# Substitutions in a nanobody directed at an actinomycete cupin domain

The target was a cupin domain from Actinomycetes. Its binding site combined strands rich in valine and aromatic residues with partly acidic loops and a short helical stretch.

Target sequence: MRHFVSESAESYVVGEVDVARWEQFGLGDVMPFNAMWYTVPPGVSSPRDCHPELELSVVISGTAAVETGGTITEVAKGSCFLLDSEEAHVIHNRSTDEPVMVFTTYWMPLGSTPDAVVAGEGTR

Starting nanobody (VHH) sequence: QVQLQESGGGLVQAGDSLRLSCAASGRLFLIAAMGWFRQAPGKEREFVAGIIFLNDKTHYADFVKGRFTISRDNVKNTVYLQMNSLKPEDTAVYYCAAGRNYDNILTEEDYDYWGQGTQVTVSS

Predicted complex (target, then binder):
Amino acid sequence: MRHFVSESAESYVVGEVDVARWEQFGLGDVMPFNAMWYTVPPGVSSPRDCHPELELSVVISGTAAVETGGTITEVAKGSCFLLDSEEAHVIHNRSTDEPVMVFTTYWMPLGSTPDAVVAGEGTR
Amino acid sequence: QVQLQESGGGLVQAGDSLRLSCAASGRLFLIAAMGWFRQAPGKEREFVAGIIFLNDKTHYADFVKGRFTISRDNVKNTVYLQMNSLKPEDTAVYYCAAGRNYDNILTEEDYDYWGQGTQVTVSS
Repeated sequence: MRHFVSESAESYVVGEVDVARWEQFGLGDVMPFNAMWYTVPPGVSSPRDCHPELELSVVISGTAAVETGGTITEVAKGSCFLLDSEEAHVIHNRSTDEPVMVFTTYWMPLGSTPDAVVAGEGTR
Repeated sequence: QVQLQESGGGLVQAGDSLRLSCAASGRLFLIAAMGWFRQAPGKEREFVAGIIFLNDKTHYADFVKGRFTISRDNVKNTVYLQMNSLKPEDTAVYYCAAGRNYDNILTEEDYDYWGQGTQVTVSS
């Protein structure tokens, strides 16, 4: 068993969002997907993001206001959201005093042939 | 994906200063380092300067000799190259690059995304 703690992970800032990528743990040869923790400060919105990878996220603390397709959905602590391939999105933190922390996993669509980490092409 | 757009190139005289900008957009959470490369006519593209996002540690090619400074604005997701005391030998196309890894930032192979380049011409 390996144990990972977000509070001790190395992180850096993108926009105003604190990002801790799991690449720092050297799991690329055993983990067939990518992962990160990110934290959106009170009143902050993430940069707009759009990419081929699907993202499955769980809200660890706070409430994420997820904007996609012109609609905002509030995702509470303990709830998950899935962003489809090429689904443009922004993560808003509408709280005045509580950060939003999210754990996200991301991978290339099934049937693609990336250089790393995506589990099996075309298999169901 | 990450898109990089350079700006600020132009024609200047020897001894002048010039500031290049590189605006990043797209999947910014994956970028852990950014750098500048240059390519003079008939030569291979060479490293100029790089910055690691984790600790803002900077690296410079030897020919820079304290004349150039790389910096980052994480709110604007922009990296700058301040070029002072320009020489005719600095004439080249300057490319912005961004990498997903931060272990090594000195070679082209360390970077995953590239801009289109901006021309800098230094007349004597």

All structures and binding effects described here were computed, not measured. Numbering is sequential along each chain rather than following an antibody scheme, and residues are the binder's unless assigned to the target.

Initially, CDR1 faced both hydrophobic and acidic target surfaces, while CDR2, CDR3 and the framework supplied further contacts. A script introduced each set of substitutions into the best sequence so far, termed the working design.

## p.Gly26Tyr, p.Ile31Arg and p.Arg100Val

Carrying p.Gly26Tyr, p.Ile31Arg and p.Arg100Val, the binder was predicted to bind far worse than the starting design. In CDR1, Gly26 had grazed target Arg48 and Asp49, and Ile31 had formed a backbone hydrogen bond to target Tyr12. Arg100 in CDR3 had formed one to target Arg21. No reliable pose emerged to explain the loss, and the design was discarded.

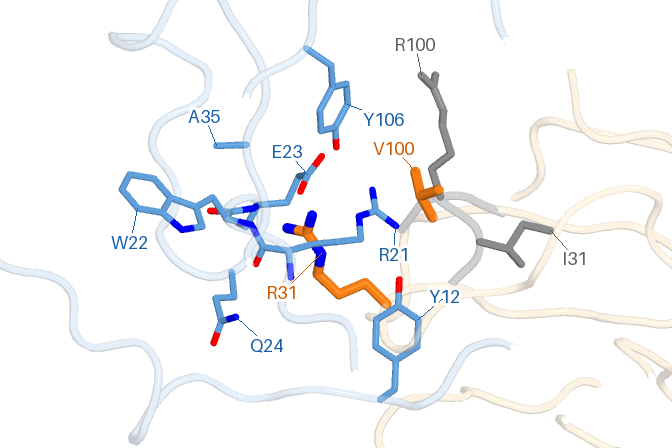
p.Ile31Arg and p.Arg100Val overlaid on the earlier pose near target Tyr12 and Arg21, with old side chains gray, new ones orange and target residues blue. In every panel, a dashed line is a polar contact in that particular model; the text goes by what most predictions agree on, which may be fewer bonds.

## p.Arg100Gln

The substitution p.Arg100Gln made the nanobody bind worse in the prediction and was not retained. Glutamine removed a positive charge but could in principle have preserved the backbone hydrogen bond to target Arg21. Because its placement was uncertain, the contacts left the decline unexplained.

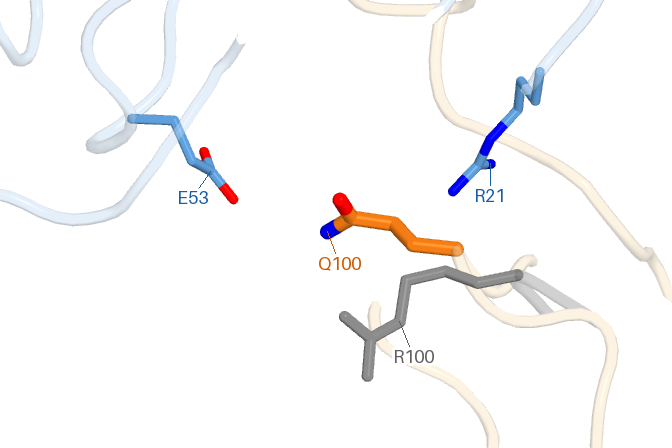
p.Arg100Gln beside target Arg21 and Glu53.

## p.Leu30Met, p.Ala32Gly and p.Phe53Tyr

Relative to the working design, p.Leu30Met, p.Ala32Gly and p.Phe53Tyr weakened the predicted interaction. Leu30 in CDR1 had rested against target Tyr106 with a backbone hydrogen bond to target Arg21, while Ala32 had skimmed the surface. Phe53 in CDR2 had met target Tyr12. Added CDR1 flexibility may have been costly, but this rejected design gave no dependable structure.

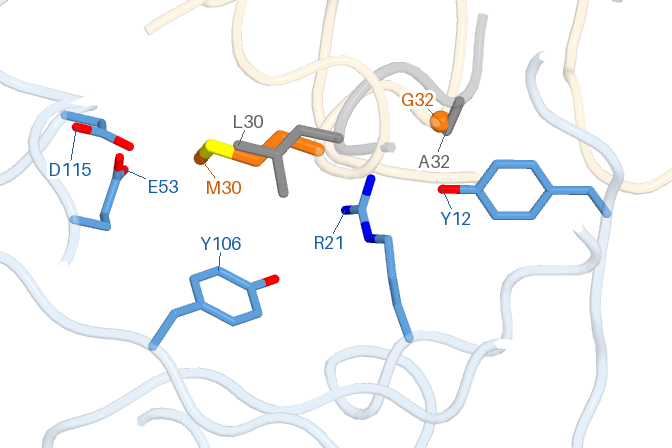
p.Leu30Met and p.Ala32Gly near target Tyr12, Arg21 and Tyr106.

## p.Gly26Tyr, p.Leu28Ile and p.Leu54Arg

With p.Gly26Tyr, p.Leu28Ile and p.Leu54Arg, the binder was expected to bind worse than the working design, which was kept. Leu28 in CDR1 had contacted target Pro47, and Leu54 in CDR2 had contacted target Glu10 and Ser11. Arginine might have complemented that glutamate, but the new pose was too doubtful to show any pairing.

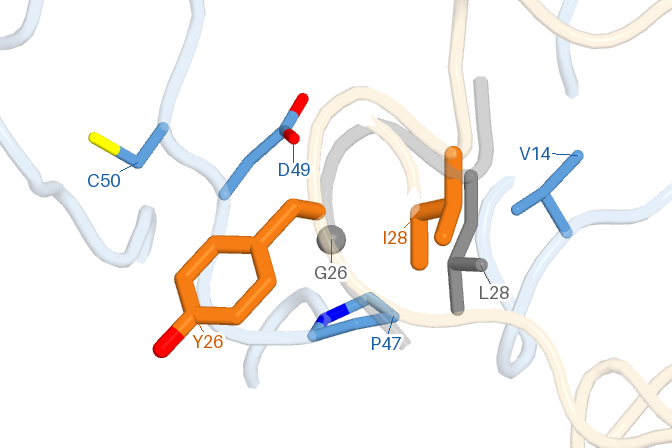
p.Leu28Ile and p.Gly26Tyr near target Val14, Pro47 and Asp49.

## p.Phe29Leu

On its own, p.Phe29Leu made the nanobody a poorer predicted binder and was set aside. Phe29 in CDR1 had covered a hydrophobic patch of target Val14, Val17, Val19, Met36 and Pro47, with a backbone hydrogen bond to target Tyr12. The smaller leucine could not be placed confidently in this background.

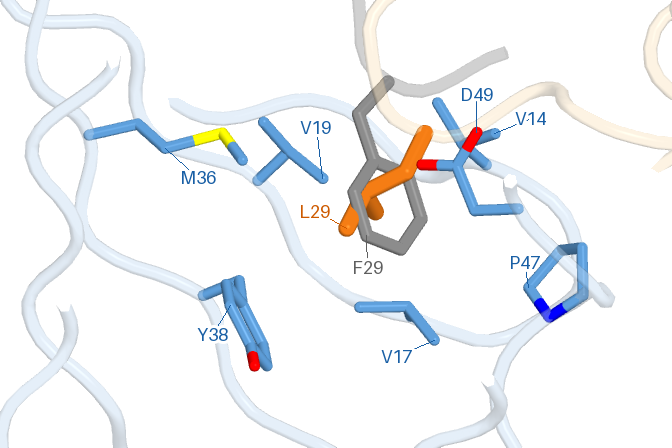
p.Phe29Leu among target Val14, Val17, Val19, Met36 and Pro47.

## p.Leu28Tyr and p.Phe29Tyr

Compared with the working design, p.Leu28Tyr and p.Phe29Tyr made the computed interaction far weaker. Both original residues had touched target Pro47. Extra bulk there, or a hydroxyl among the target's valines, may have been unfavorable, although no trustworthy pose supported either explanation. Neither tyrosine was kept.

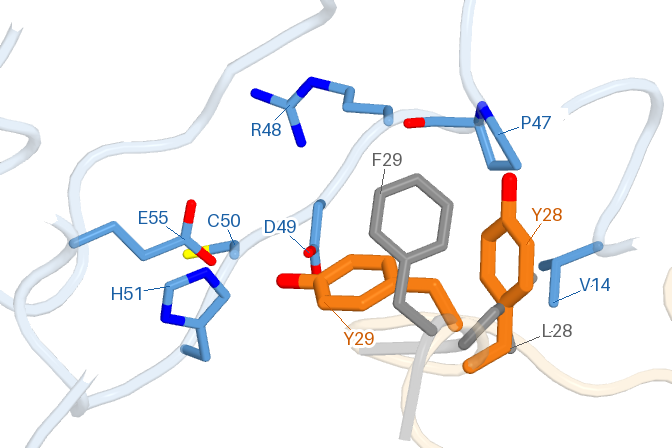
p.Phe29Tyr and p.Leu28Tyr overlaid on the earlier pose near target Val14, Pro47 and Asp49.

## p.Gly26Glu, p.Arg27Tyr and p.Phe53Asp

Bearing p.Gly26Glu, p.Arg27Tyr and p.Phe53Asp, the binder was predicted to bind far worse than the working design and was rejected. Arg27 in CDR1 had formed salt bridges with target Asp49, Glu53 and Glu55, and a hydrogen bond to target His51. Removing its charge while adding acids plausibly suited this acidic surface poorly. However, the Phe53 ring was also lost, and the new geometry was unresolved.

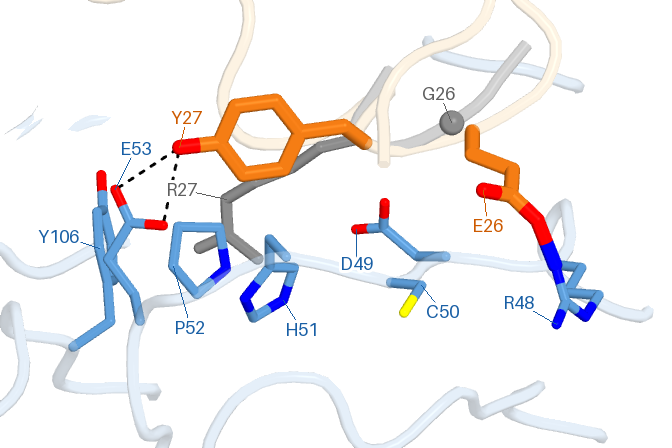
p.Arg27Tyr and p.Gly26Glu near target Asp49, His51 and Glu53.

## p.Arg27Lys, p.Ala32Gln and p.Arg100Asp

Together, p.Arg27Lys, p.Ala32Gln and p.Arg100Asp made modelled binding far worse and were dropped. Lysine preserved the charge at position 27 but lacked arginine's broad guanidinium group, which can bridge several acceptors. With simultaneous changes and no credible pose, the loss could not be assigned to lysine.

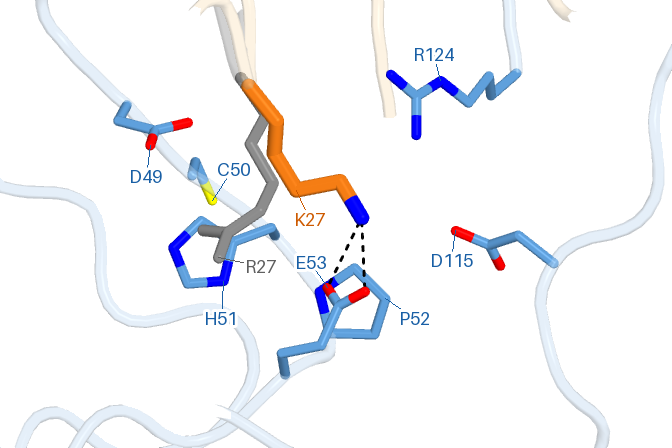
p.Arg27Lys near target Asp49, His51 and Glu53.

## p.Phe29Leu and p.Leu54Ile

Relative to the working design, p.Phe29Leu and p.Leu54Ile strengthened the predicted interaction, and both were carried forward. Leu29 kept the backbone bond to target Tyr12 and the valine contacts but gave up target Met36 and Pro47. Ile54 retained target Glu10 and exchanged target Ser11 for Tyr12. Ala32 also settled against that tyrosine, while Ile31 lost its hydrogen bond to it.

Since p.Phe29Leu alone had been unfavorable, Ile54 made the difference in this background, perhaps because its beta-branched shape improved packing around target Tyr12.

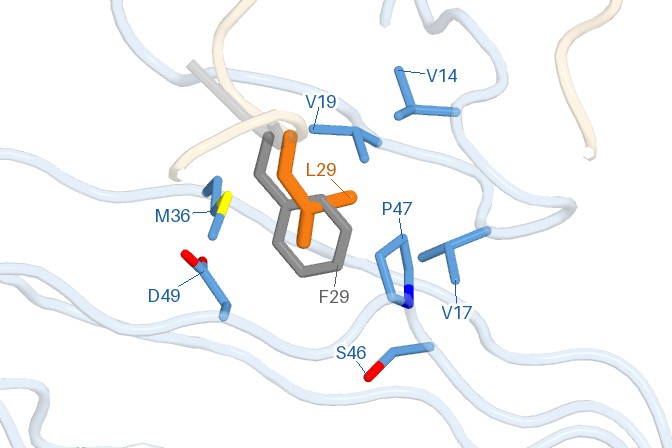
p.Phe29Leu beside target Val14, Val17, Val19 and Met36.

## p.Phe53Leu, p.Arg100Tyr and p.Tyr113Phe

Carrying p.Phe53Leu, p.Arg100Tyr and p.Tyr113Phe, the binder was expected to bind far worse than the new working design. Phe53 had lain against target Tyr12 and Val14, and Arg100 had bonded to target Arg21, whereas Tyr113 in CDR3 had no persistent contact. Lost aromatic packing was one possible cause, but the discarded design could not be positioned reliably.

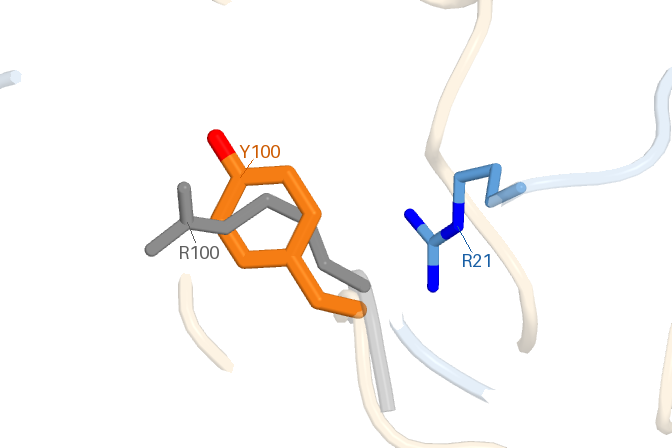
p.Arg100Tyr overlaid on the earlier pose beside target Arg21.

## p.Leu30Tyr

Introducing p.Leu30Tyr made predicted binding far worse, so leucine stayed. Leu30 had nestled among target Arg21, Met36 and Tyr106. No convincing pose was obtained, but this isolated change suggested that the space suited a branched aliphatic group better than a larger, rigid ring.

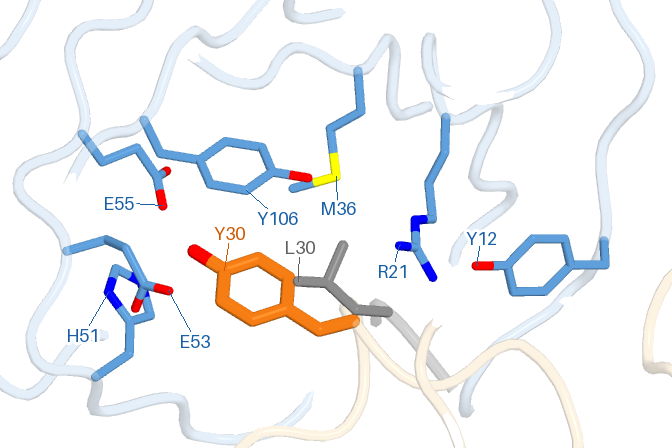
p.Leu30Tyr among target Arg21, Met36 and Tyr106.

## p.Tyr102Leu

Against the working design, p.Tyr102Leu made the computed interaction stronger and was adopted. Tyr102 in CDR3 had leaned on target Tyr12, whereas Leu102 met target Arg21, Glu23 and Gln24. The smaller side chain probably fitted better along the aliphatic portions of these polar residues.

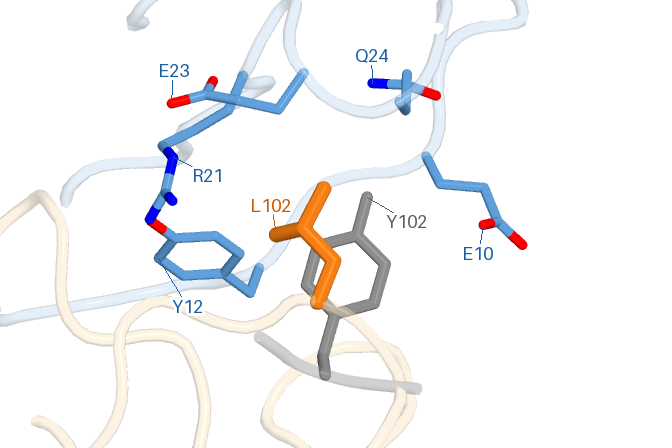
p.Tyr102Leu with target Tyr12, Arg21, Glu23 and Gln24.

## p.Leu29Phe

With the reversion p.Leu29Phe, the binder was predicted to bind worse than the working design, and Leu29 remained. The ring added contacts with target Met36 and Tyr38, Arg27 gained a salt bridge to target Glu55, and Leu28 packed against target Val14. However, Leu30 lost its packing against target Arg21. The contacts did not clearly explain the result, and the preference at position 29 evidently depended on the surrounding sequence.

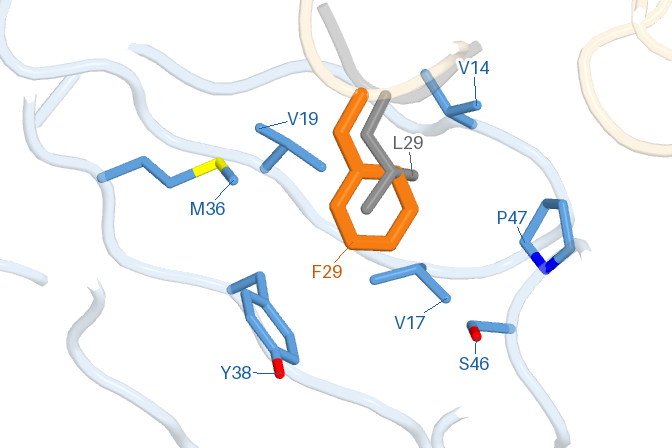
p.Leu29Phe near target Val14, Val19, Met36 and Tyr38.

## p.Leu28Met, p.Arg100Gln and p.Asn101Gly

Combining p.Leu28Met, p.Arg100Gln and p.Asn101Gly made the nanobody bind better in the prediction, and all three entered the working design. Met28 packed against target Val14, which leucine had only brushed. Gln100 kept the backbone bond to target Arg21 while removing a nearby like charge. Position 101 in CDR3 made no lasting contact before or after.

Closer packing, reduced repulsion and greater loop freedom could each have contributed. None was isolated here, and p.Arg100Gln alone had been unfavorable in the starting design.

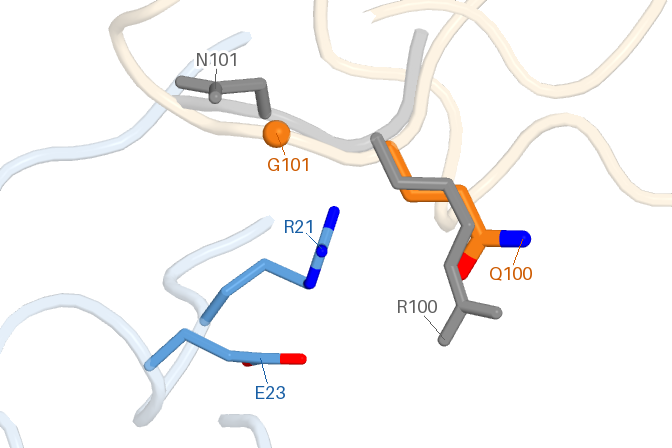
p.Arg100Gln and p.Asn101Gly near target Arg21 and Glu23.

## p.Met28Leu, p.Ala32Leu and p.Leu102Tyr

Relative to the working design, p.Met28Leu, p.Ala32Leu and p.Leu102Tyr made the modelled interaction far weaker and were rejected. They replaced the methionine against target Val14, enlarged the alanine against target Tyr12 and undid the favorable change beside the target's helix. Crowding at position 32 was plausible, but the new contacts remained uncertain.

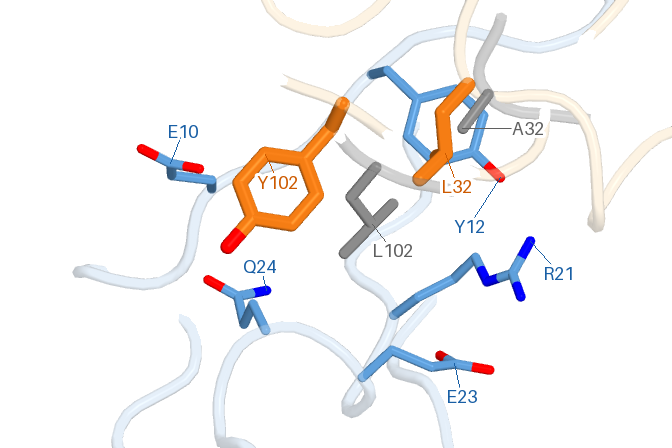
p.Leu102Tyr and p.Ala32Leu near target Tyr12, Arg21 and Gln24.

## p.Leu30Phe

Carrying p.Leu30Phe, the binder was expected to bind worse than the working design, which was retained. Phe30 preserved the backbone bond to target Arg21 and the contacts with target Met36 and Tyr106, but no longer packed against that arginine. Arg27 also lost its packing against target Asp49. As with tyrosine, a ring appeared to fit less well than leucine.

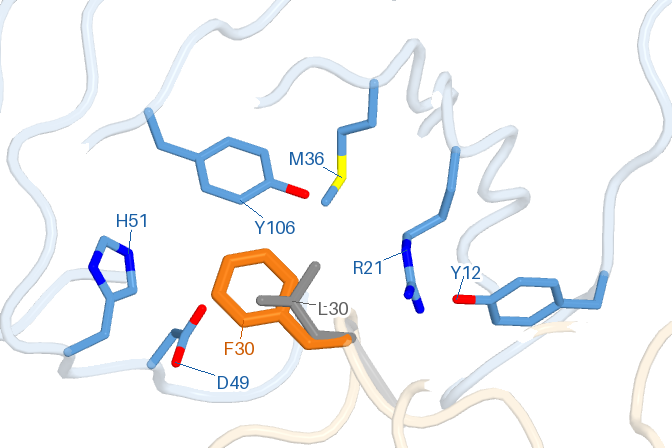
p.Leu30Phe among target Arg21, Met36, Asp49 and Tyr106.

## The resulting design and the target's preferences

The best design carried p.Leu28Met, p.Phe29Leu, p.Leu54Ile, p.Arg100Gln, p.Asn101Gly and p.Tyr102Leu. It was predicted to bind far better than the starting nanobody, with moderate confidence in the modelled interface.

Final sequence: QVQLQESGGGLVQAGDSLRLSCAASGRMLLIAAMGWFRQAPGKEREFVAGIIFINDKTHYADFVKGRFTISRDNVKNTVYLQMNSLKPEDTAVYYCAAGQGLDNILTEEDYDYWGQGTQVTVSS

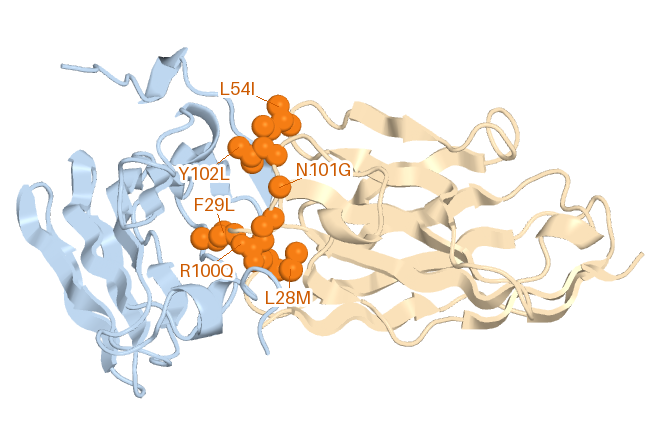
The whole final complex, with the target pale blue, the binder pale orange and side chains differing from the start as orange spheres.

The predictions favored a largely hydrophobic interface centered on CDR1, with Arg27 facing the target's acidic patch and Met28 against target Val14. Leu29 suited the target's valine patch, but only in designs that also contained Ile54. Small Ala32, aromatic Phe53 and branched Ile54 surrounded target Tyr12. Single substitutions gave the clearest support to leucine at position 30, between target Arg21, Met36 and Tyr106, and at position 102, beside the target's helix. Neutral Gln100 was favored only alongside Met28 and Gly101. Framework Arg72, Asn74, Val75 and Asn77 engaged target Val13, Gly15 and Glu16 but were never varied.

The predictions disfavored aromatic rings at position 30 and tyrosine at position 102. Every design replacing Gly26, Arg27, Ala32 or Phe53 also fared worse, although always with other substitutions present. Overall, side chains that fitted well together appeared to matter more than larger ones that merely reached more of the target.